# Swapping residues in a nanobody against a bacterial DUF2171 protein

The surface covered by this nanobody combined loops, strands and a short helix of a bacterial DUF2171 domain-containing protein. It offered hydrophobic side chains to lean against and polar groups for hydrogen bonding.

Target sequence: MATKNFHTVSDEHGGVNVGTKFKMIKDHKEVQGILSEGVEVILDSIVHFPTRYCLKDDIGRIWTVPIHSVIPIPE

Starting nanobody: EVQLVESGGGVVQPGGSLRLSCVASRITVSNVLMAWYRQTPGNQRDWLATIEIDGNKDYADSVKGRFTVSRDNAKNTVYLQMNSLRPEDTALYYCRDLYGDYWGQGTLVTVSS

Computed backbone of the complex, before any changes:
Amino acid sequence: MATKNFHTVSDEHGGVNVGTKFKMIKDHKEVQGILSEGVEVILDSIVHFPTRYCLKDDIGRIWTVPIHSVIPIPE
Amino acid sequence: EVQLVESGGGVVQPGGSLRLSCVASRITVSNVLMAWYRQTPGNQRDWLATIEIDGNKDYADSVKGRFTVSRDNAKNTVYLQMNSLRPEDTALYYCRDLYGDYWGQGTLVTVSS
Repeated sequence: MATKNFHTVSDEHGGVNVGTKFKMIKDHKEVQGILSEGVEVILDSIVHFPTRYCLKDDIGRIWTVPIHSVIPIPE
Repeated sequence: EVQLVESGGGVVQPGGSLRLSCVASRITVSNVLMAWYRQTPGNQRDWLATIEIDGNKDYADSVKGRFTVSRDNAKNTVYLQMNSLRPEDTALYYCRDLYGDYWGQGTLVTVSS
């Protein structure tokens, strides 16, 4: 278990669960490359201290993204 | 009809402090991810800080150690305590639900000698 708390941040305005679809609202850079603005990704896990979303892209790569760099896509 | 009213801005000398307030209505600040942003003319709004539902906080590197986000759930209010202010902190400051689509008028902070 990689976090001190398990919780869903799930409500009308910002709750998320594993499997939630997000859209990148800015470019995110890591050593592996760039996850570009507009790309759709899927929440794989949440890590904390500070909170980051581990997001999976369409080829299975995992990105560790600040929560202000994404927006949830409605159902 | 979510309303967020930012206040507490003003003119302050470098090294000074201000506390901004954000009073919310039609939204409960403890049930959403609340965030502070700032904007200078001609630029996009920059994220500064988030206070999460469970009280965890995160900050942009440019303000970490100088700014503190907090909230008072009984007053439905979010605060930004700004210390060691610099001229580069001059901006219009906004609060919002992190994933919301509403922007208020903001509160102006001017840091100048």

Residues are numbered sequentially along each chain, not by an antibody scheme. All structures and changes in binding were computed, and none was measured.

At the start, binder W47 in the framework lay against target H68, while E52 and D58 in CDR2 formed a hydrogen bond to target T51 and a salt bridge to target R52, respectively. CDR3 supplied L98 and Y99. Each mutant was built from and compared with the best design so far, called the working design. All swaps were in the binder.

## N31K and L33H

In CDR1, N31 grazed target D11, and L33 grazed target Y53 and I67. The pair of swaps was likely to be highly detrimental to binding. The mutant could not be placed reliably on the target and was set aside. Such faint original contacts did not explain the loss.

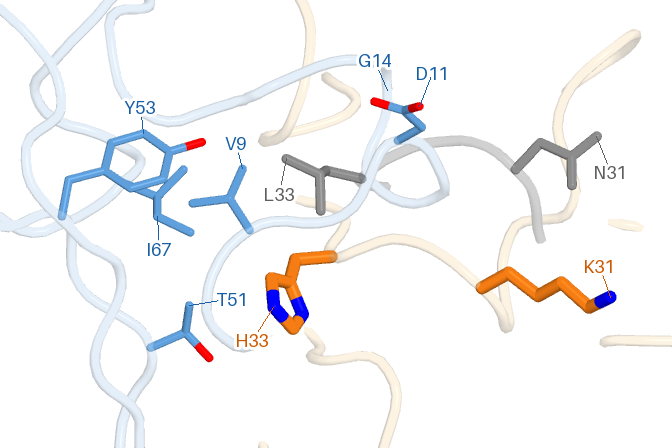
L33H and N31K near target D11, Y53 and I67, with old side chains gray, new ones orange and target residues blue. Throughout, dashed lines are the polar contacts of just the one model drawn; only those that persist from model to model count as bonds in the text.

## L33H and Y99L

L33H was next paired with a CDR3 swap. Y99 lay against target F22, I71 and P72 and hydrogen-bonded to target Y53 and the I67 backbone. With both swaps in place, the binder was predicted to outperform the starting design, and it became the working design.

The pose shifted, bringing H33 against target I67 and L99 against target I67 and P72. Binder D58 lost its salt bridge, but E52 gained a hydrogen bond to the target T51 backbone, D54 gained one to target H13, and N56 met target F49. The smaller leucine may have let the binder settle differently, although neither swap was tested alone.

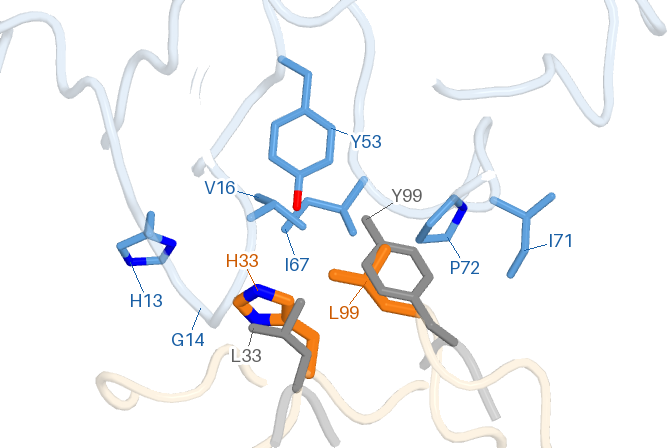
Y99L and L33H near target Y53, I67 and P72.

## D54E, D58E, L98N and L99I

D54 hydrogen-bonded to target H13, D58 touched target P50, and the leucines covered target I67, H68 and P72. The mutant's predicted binding fell far below that of the working design. No dependable pose emerged. A polar asparagine may have suited the hydrophobic contact poorly, but any of the swaps could have contributed.

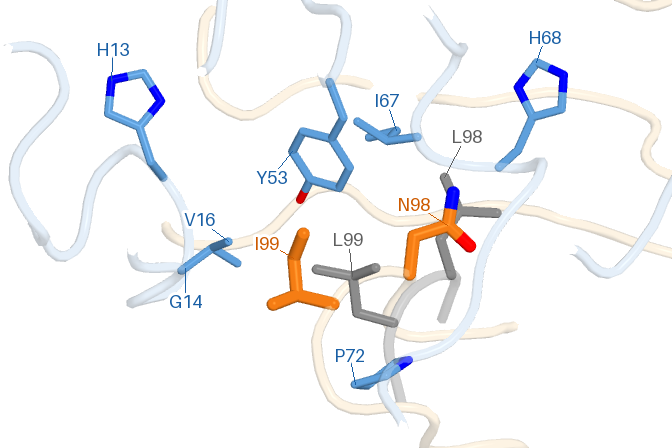
L99I and L98N near target I67, H68 and P72.

## L98W

L98 rested against target I67 and H68. In the modelled complex, tryptophan here was a strongly affinity-reducing change. The binder lost its well-defined placement, suggesting that the broad indole did not fit where leucine had met the target helix.

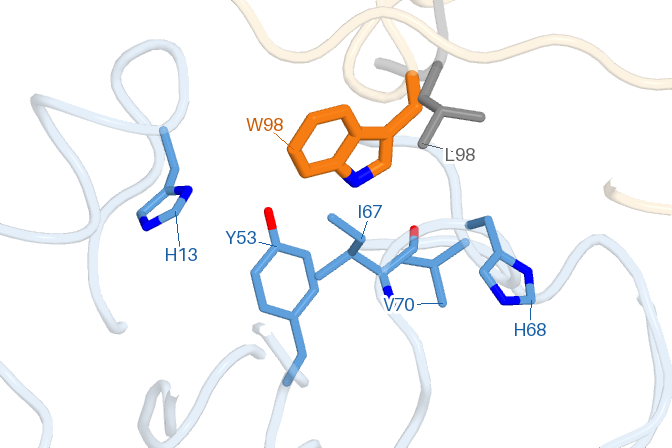
L98W near target I67, H68 and V70.

## L99F

L99 contacted target I67 and P72. Relative to the working design, phenylalanine greatly weakened the predicted association, leaving no credible pose. Tyrosine had been accommodated here alongside L33, but not in the first mutant, which carried H33. One inference was that an aromatic ring at 99 and histidine at 33 were hard to accommodate together.

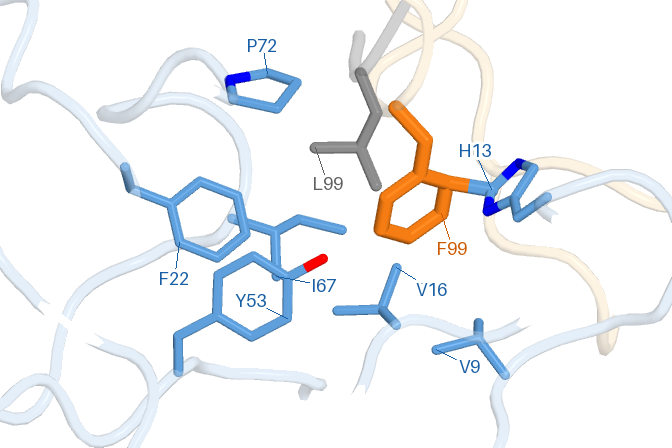
L99F near target F22, Y53, I67 and P72.

## N31K, I53V, G100Y and D101N

N31 and G100 had no persistent target contact, while I53 touched target H13 and D101 touched target I71. Together, the swaps were likely beneficial for binding, and this mutant became the working design.

V53 now met target G14, which K31 also brushed. N101 kept the target I71 contact, and Y100 made no lasting contact. Binder H33 settled against target H13 and G14, and E52 hydrogen-bonded to target H13. The new contacts that the second mutant had gained through E52, D54 and N56 were lost. A closer fit to the target's H13 loop may explain the gain, with no single swap credited. N31K, also present in the first mutant, was evidently tolerable in this setting.

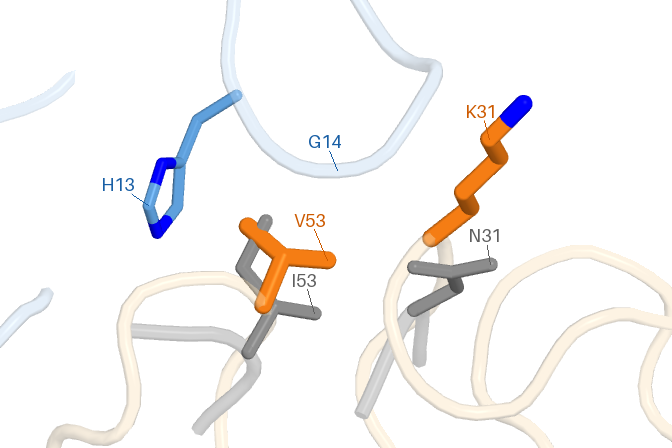
I53V and N31K near target H13 and G14.

## T50V and D58N

T50 lightly touched target I67 and H68, and D58 lightly touched target R52. With these swaps, the binder was predicted to underperform the working design by a wide margin, and its placement became uncertain. The shapes changed little, so the lost hydroxyl or negative charge may have mattered, though the contacts gave little explanation.

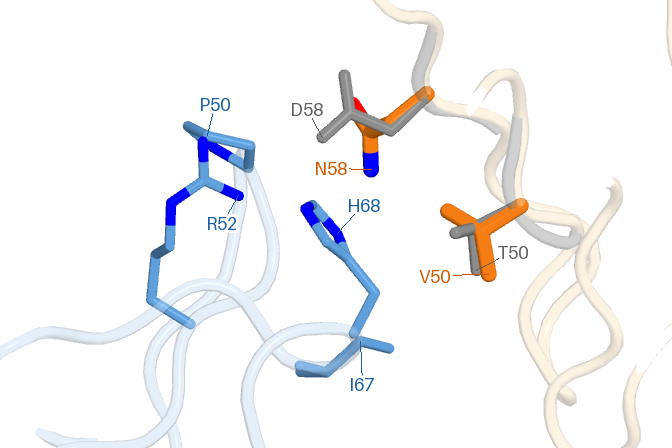
T50V and D58N, laid onto the earlier design's pose, near target P50, R52, I67 and H68.

## R96N

R96 in CDR3 hydrogen-bonded to the backbone of target H68 and V70. The R96N mutant's computed binding was far poorer than the working design's.

N96 only skimmed target I71. Binder T50 moved against target I67, but E52 lost its bond to target H13. Arginine's long side chain can donate hydrogen bonds to neighboring backbone carbonyls, and asparagine was probably too short to reach them.

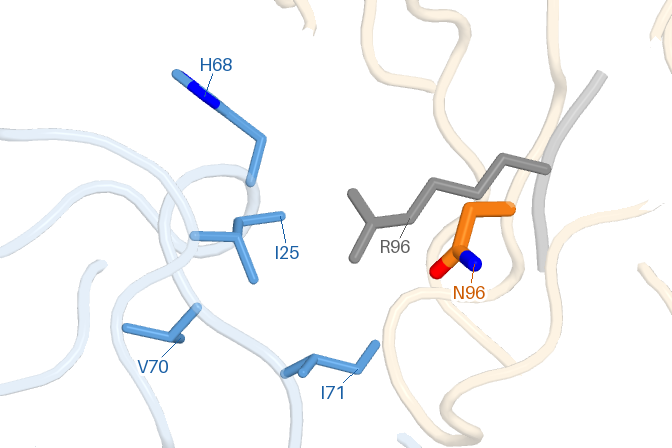
R96N near target H68, V70 and I71.

## H33F and L98P

H33 lay against target H13, G14 and I67, and L98 also contacted I67. This pair was predicted to reduce affinity sharply, and no reliable complex was obtained. Phenylalanine lacks histidine's polar nitrogens, while proline restricts the backbone and could have distorted CDR3. Their effects could not be separated.

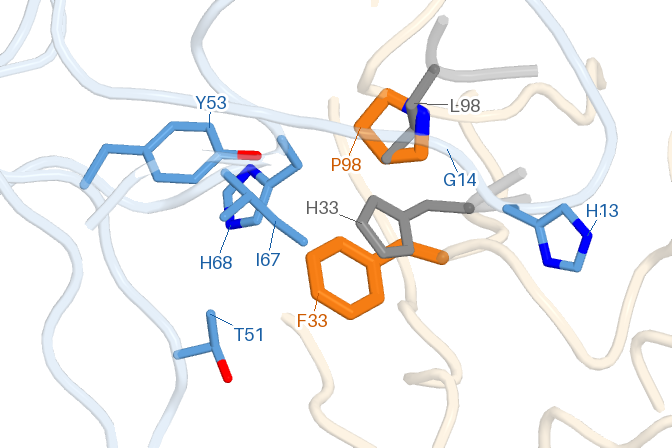
H33F and L98P near target H13, G14, I67 and H68.

## L99M and N101K

By this stage L99 rested on target G15, and N101 on target I71. The swaps weakened the modelled association relative to the working design and were not kept.

M99 reached target V16, F22 and P72, and K101 still touched target I71. Binder H33 gained a bond to the target H13 backbone and L98 met target H68, but H33 left target G14 and R96 lost its bond to the H68 backbone. The wider hydrophobic contact apparently did not repay those losses.

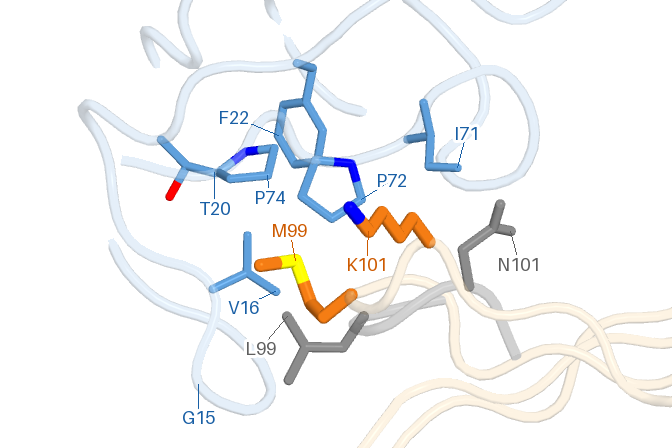
L99M and N101K near target V16, F22, I71 and P72.

## D54G

D54 in CDR2 now made only glancing contact with target H13. Glycine here was likely beneficial for binding, and the mutant became the working design.

G54 had no lasting target contact. Binder D58 gained contact with target P50 and L98 with target H68, while E52 let go of target H13 and I67, and V53 left target G14. These exchanges did not clearly explain the gain. Glycine may have eased a turn in CDR2, or losing a negative charge may have helped near the loop carrying target D11 and E12.

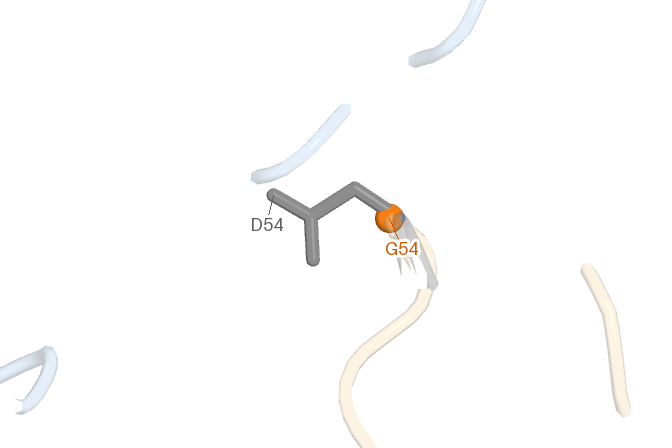
D54G, with the old binder laid onto the new pose and no target residue close enough to be drawn.

## H33N, K57T, L99F and Y100K

H33 hydrogen-bonded to the target H13 backbone and lay against target H13, G14 and I67. L99 touched target G15, while K57 and Y100 had no regular contacts. With these swaps in place, the binder was expected to fall far short of the working design. It had no convincing pose. Losing the histidine ring and reintroducing phenylalanine at 99 were both plausible causes.

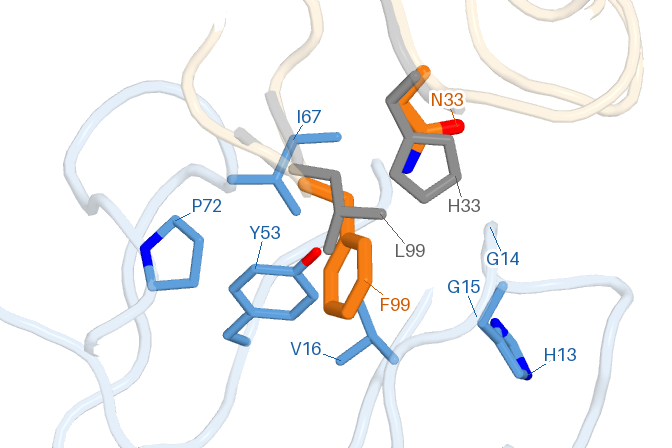
H33N and L99F near target H13, G14, G15 and I67.

## H33Q, T50N, E52T and Y100M

H33 bridged the target's H13 loop and I67, T50 brushed target I67 and H68, and E52 hydrogen-bonded to target T51. Y100 had no stable contact. The mutant's predicted binding greatly underperformed the working design's.

Q33 bonded to target Y53 and, like N50, touched target I67, but it left the loop. T52 touched target T51 without a hydrogen bond, and M100 remained uninvolved. Binder N56 gained bonds to target H48 and T51, while Y37 and R96 lost theirs to the target backbone at H68 and, for R96, V70. The new bonds seemed poor substitutes for those anchors.

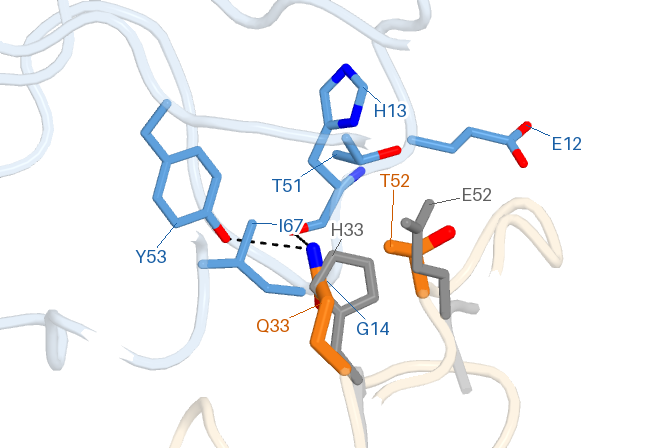
H33Q and E52T near target H13, T51, Y53 and I67.

## K31R, L98A, L99P and Y100L

K31 grazed target G14, L98 covered target I67 and H68, and L99 met target G15. Y100 had no consistent partner. The combination was computed to be strongly affinity-reducing and gave no trustworthy pose. Alanine removed most of a hydrophobic side chain and proline constrained the loop beside it, so CDR3 may have lost both contact area and shape.

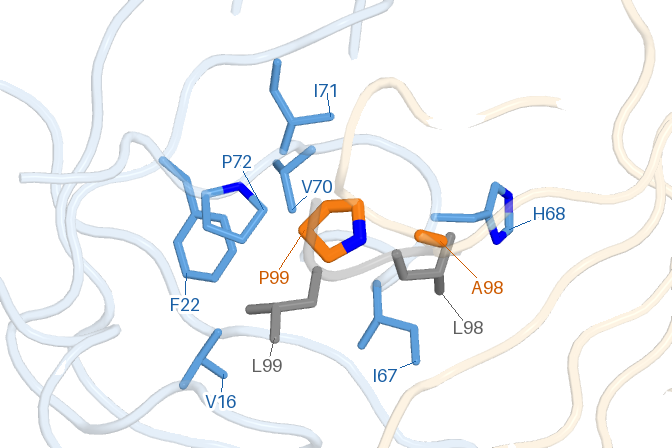
L99P and L98A, laid onto the earlier design's pose, near target I67, H68 and P72.

## L99R and Y100F

L99 lay on target G15, while Y100 lacked any enduring contact. Relative to the working design, these swaps severely weakened the predicted association.

R99 kept the G15 contact and added a hydrogen bond to its backbone, and F100 found no partner. However, binder D58 left target P50 and L98 left target H68. Accommodating the long, charged arginine may have loosened the fit elsewhere, although Y100F could have contributed.

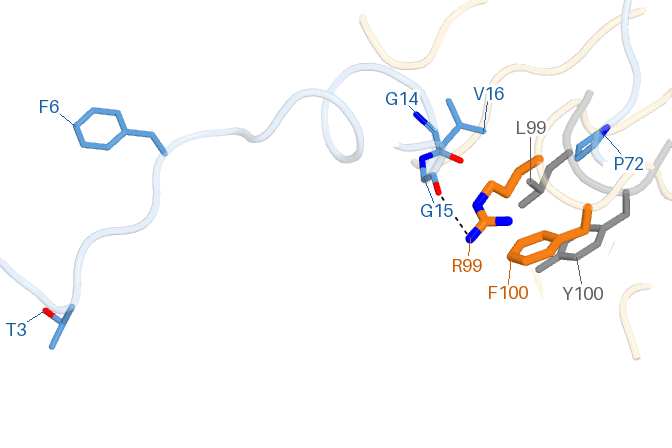
L99R and Y100F near target G14, G15, V16 and P72.

## R96L and L98Y

R96 bonded to the backbone of target H68 and V70, and L98 rested against target I67 and H68. The pair was likely to be very detrimental to binding.

Y98 preserved leucine's contacts, but L96 made no sustained contact, and binder D58 left target P50. Leucine's side chain cannot donate hydrogen bonds. As with R96N, loss of the backbone anchor was a likely cause, though tyrosine's share was unknown.

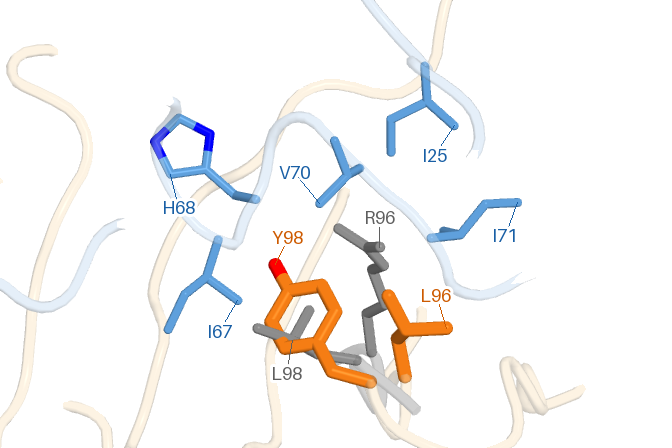
L98Y and R96L near target I67, H68 and V70.

## V32I, T50G, L98V and L99F

V32 brushed target G14, and T50 brushed target I67 and H68. L98 lay firmly against that same pair, and L99 against target G15. With these swaps, the binder was predicted to perform far below the working design, and its pose was unresolved. L99F had already been damaging alone, and the smaller residues at 50 and 98 may also have left gaps.

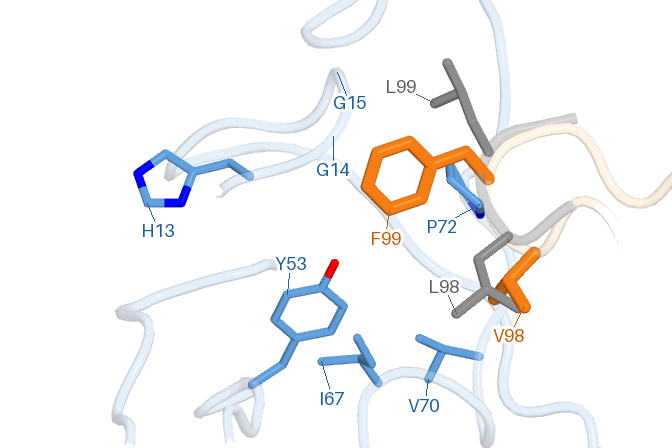
L99F and L98V, laid onto the earlier design's pose, near target G15, I67 and P72.

## The resulting design

The best design was the D54G mutant, which also carried N31K, L33H, I53V, Y99L, G100Y and D101N. It was predicted to bind far better than the starting nanobody, although its modelled interface was only moderately certain.

Final sequence: EVQLVESGGGVVQPGGSLRLSCVASRITVSKVHMAWYRQTPGNQRDWLATIEVGGNKDYADSVKGRFTVSRDNAKNTVYLQMNSLRPEDTALYYCRDLLYNYWGQGTLVTVSS

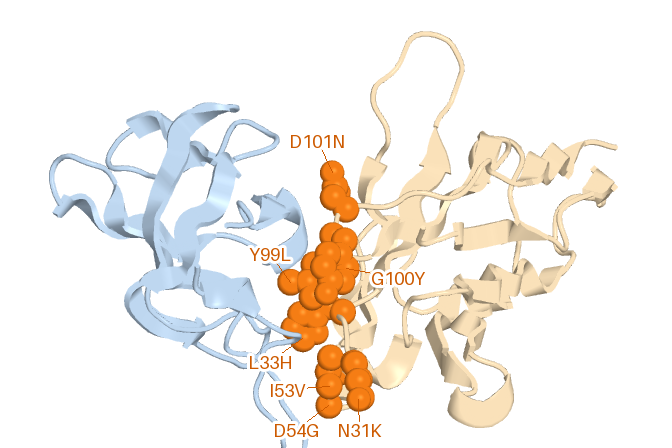
The whole final complex, with the target pale blue, the binder pale orange and side chains that differ from the start shown as orange spheres.

## What this target wants from a binder

The predictions favored a firm hold around target I67, H68 and V70. Binder R96 supplied a long hydrogen-bond donor for the backbone, supported by Y37, while W47 and a medium-sized hydrophobic L98 covered the side chains. Histidine at 33 linked target I67 to the H13 loop, with leucine at 99 against target G15 and N101 against target I71. In CDR2, the favored arrangement had E52 bonding to target T51, V53 against target E12, D58 against target P50 and glycine at 54.

The clearest swaps to avoid, each predicted to be damaging alone, were R96N, L98W and L99F. Replacing H33, or changing T50, E52 or D58, also fared poorly, but only in combinations. Overall, the predictions favored preserving the backbone hydrogen bonds and both CDR3 leucines over adding new contacts at their expense.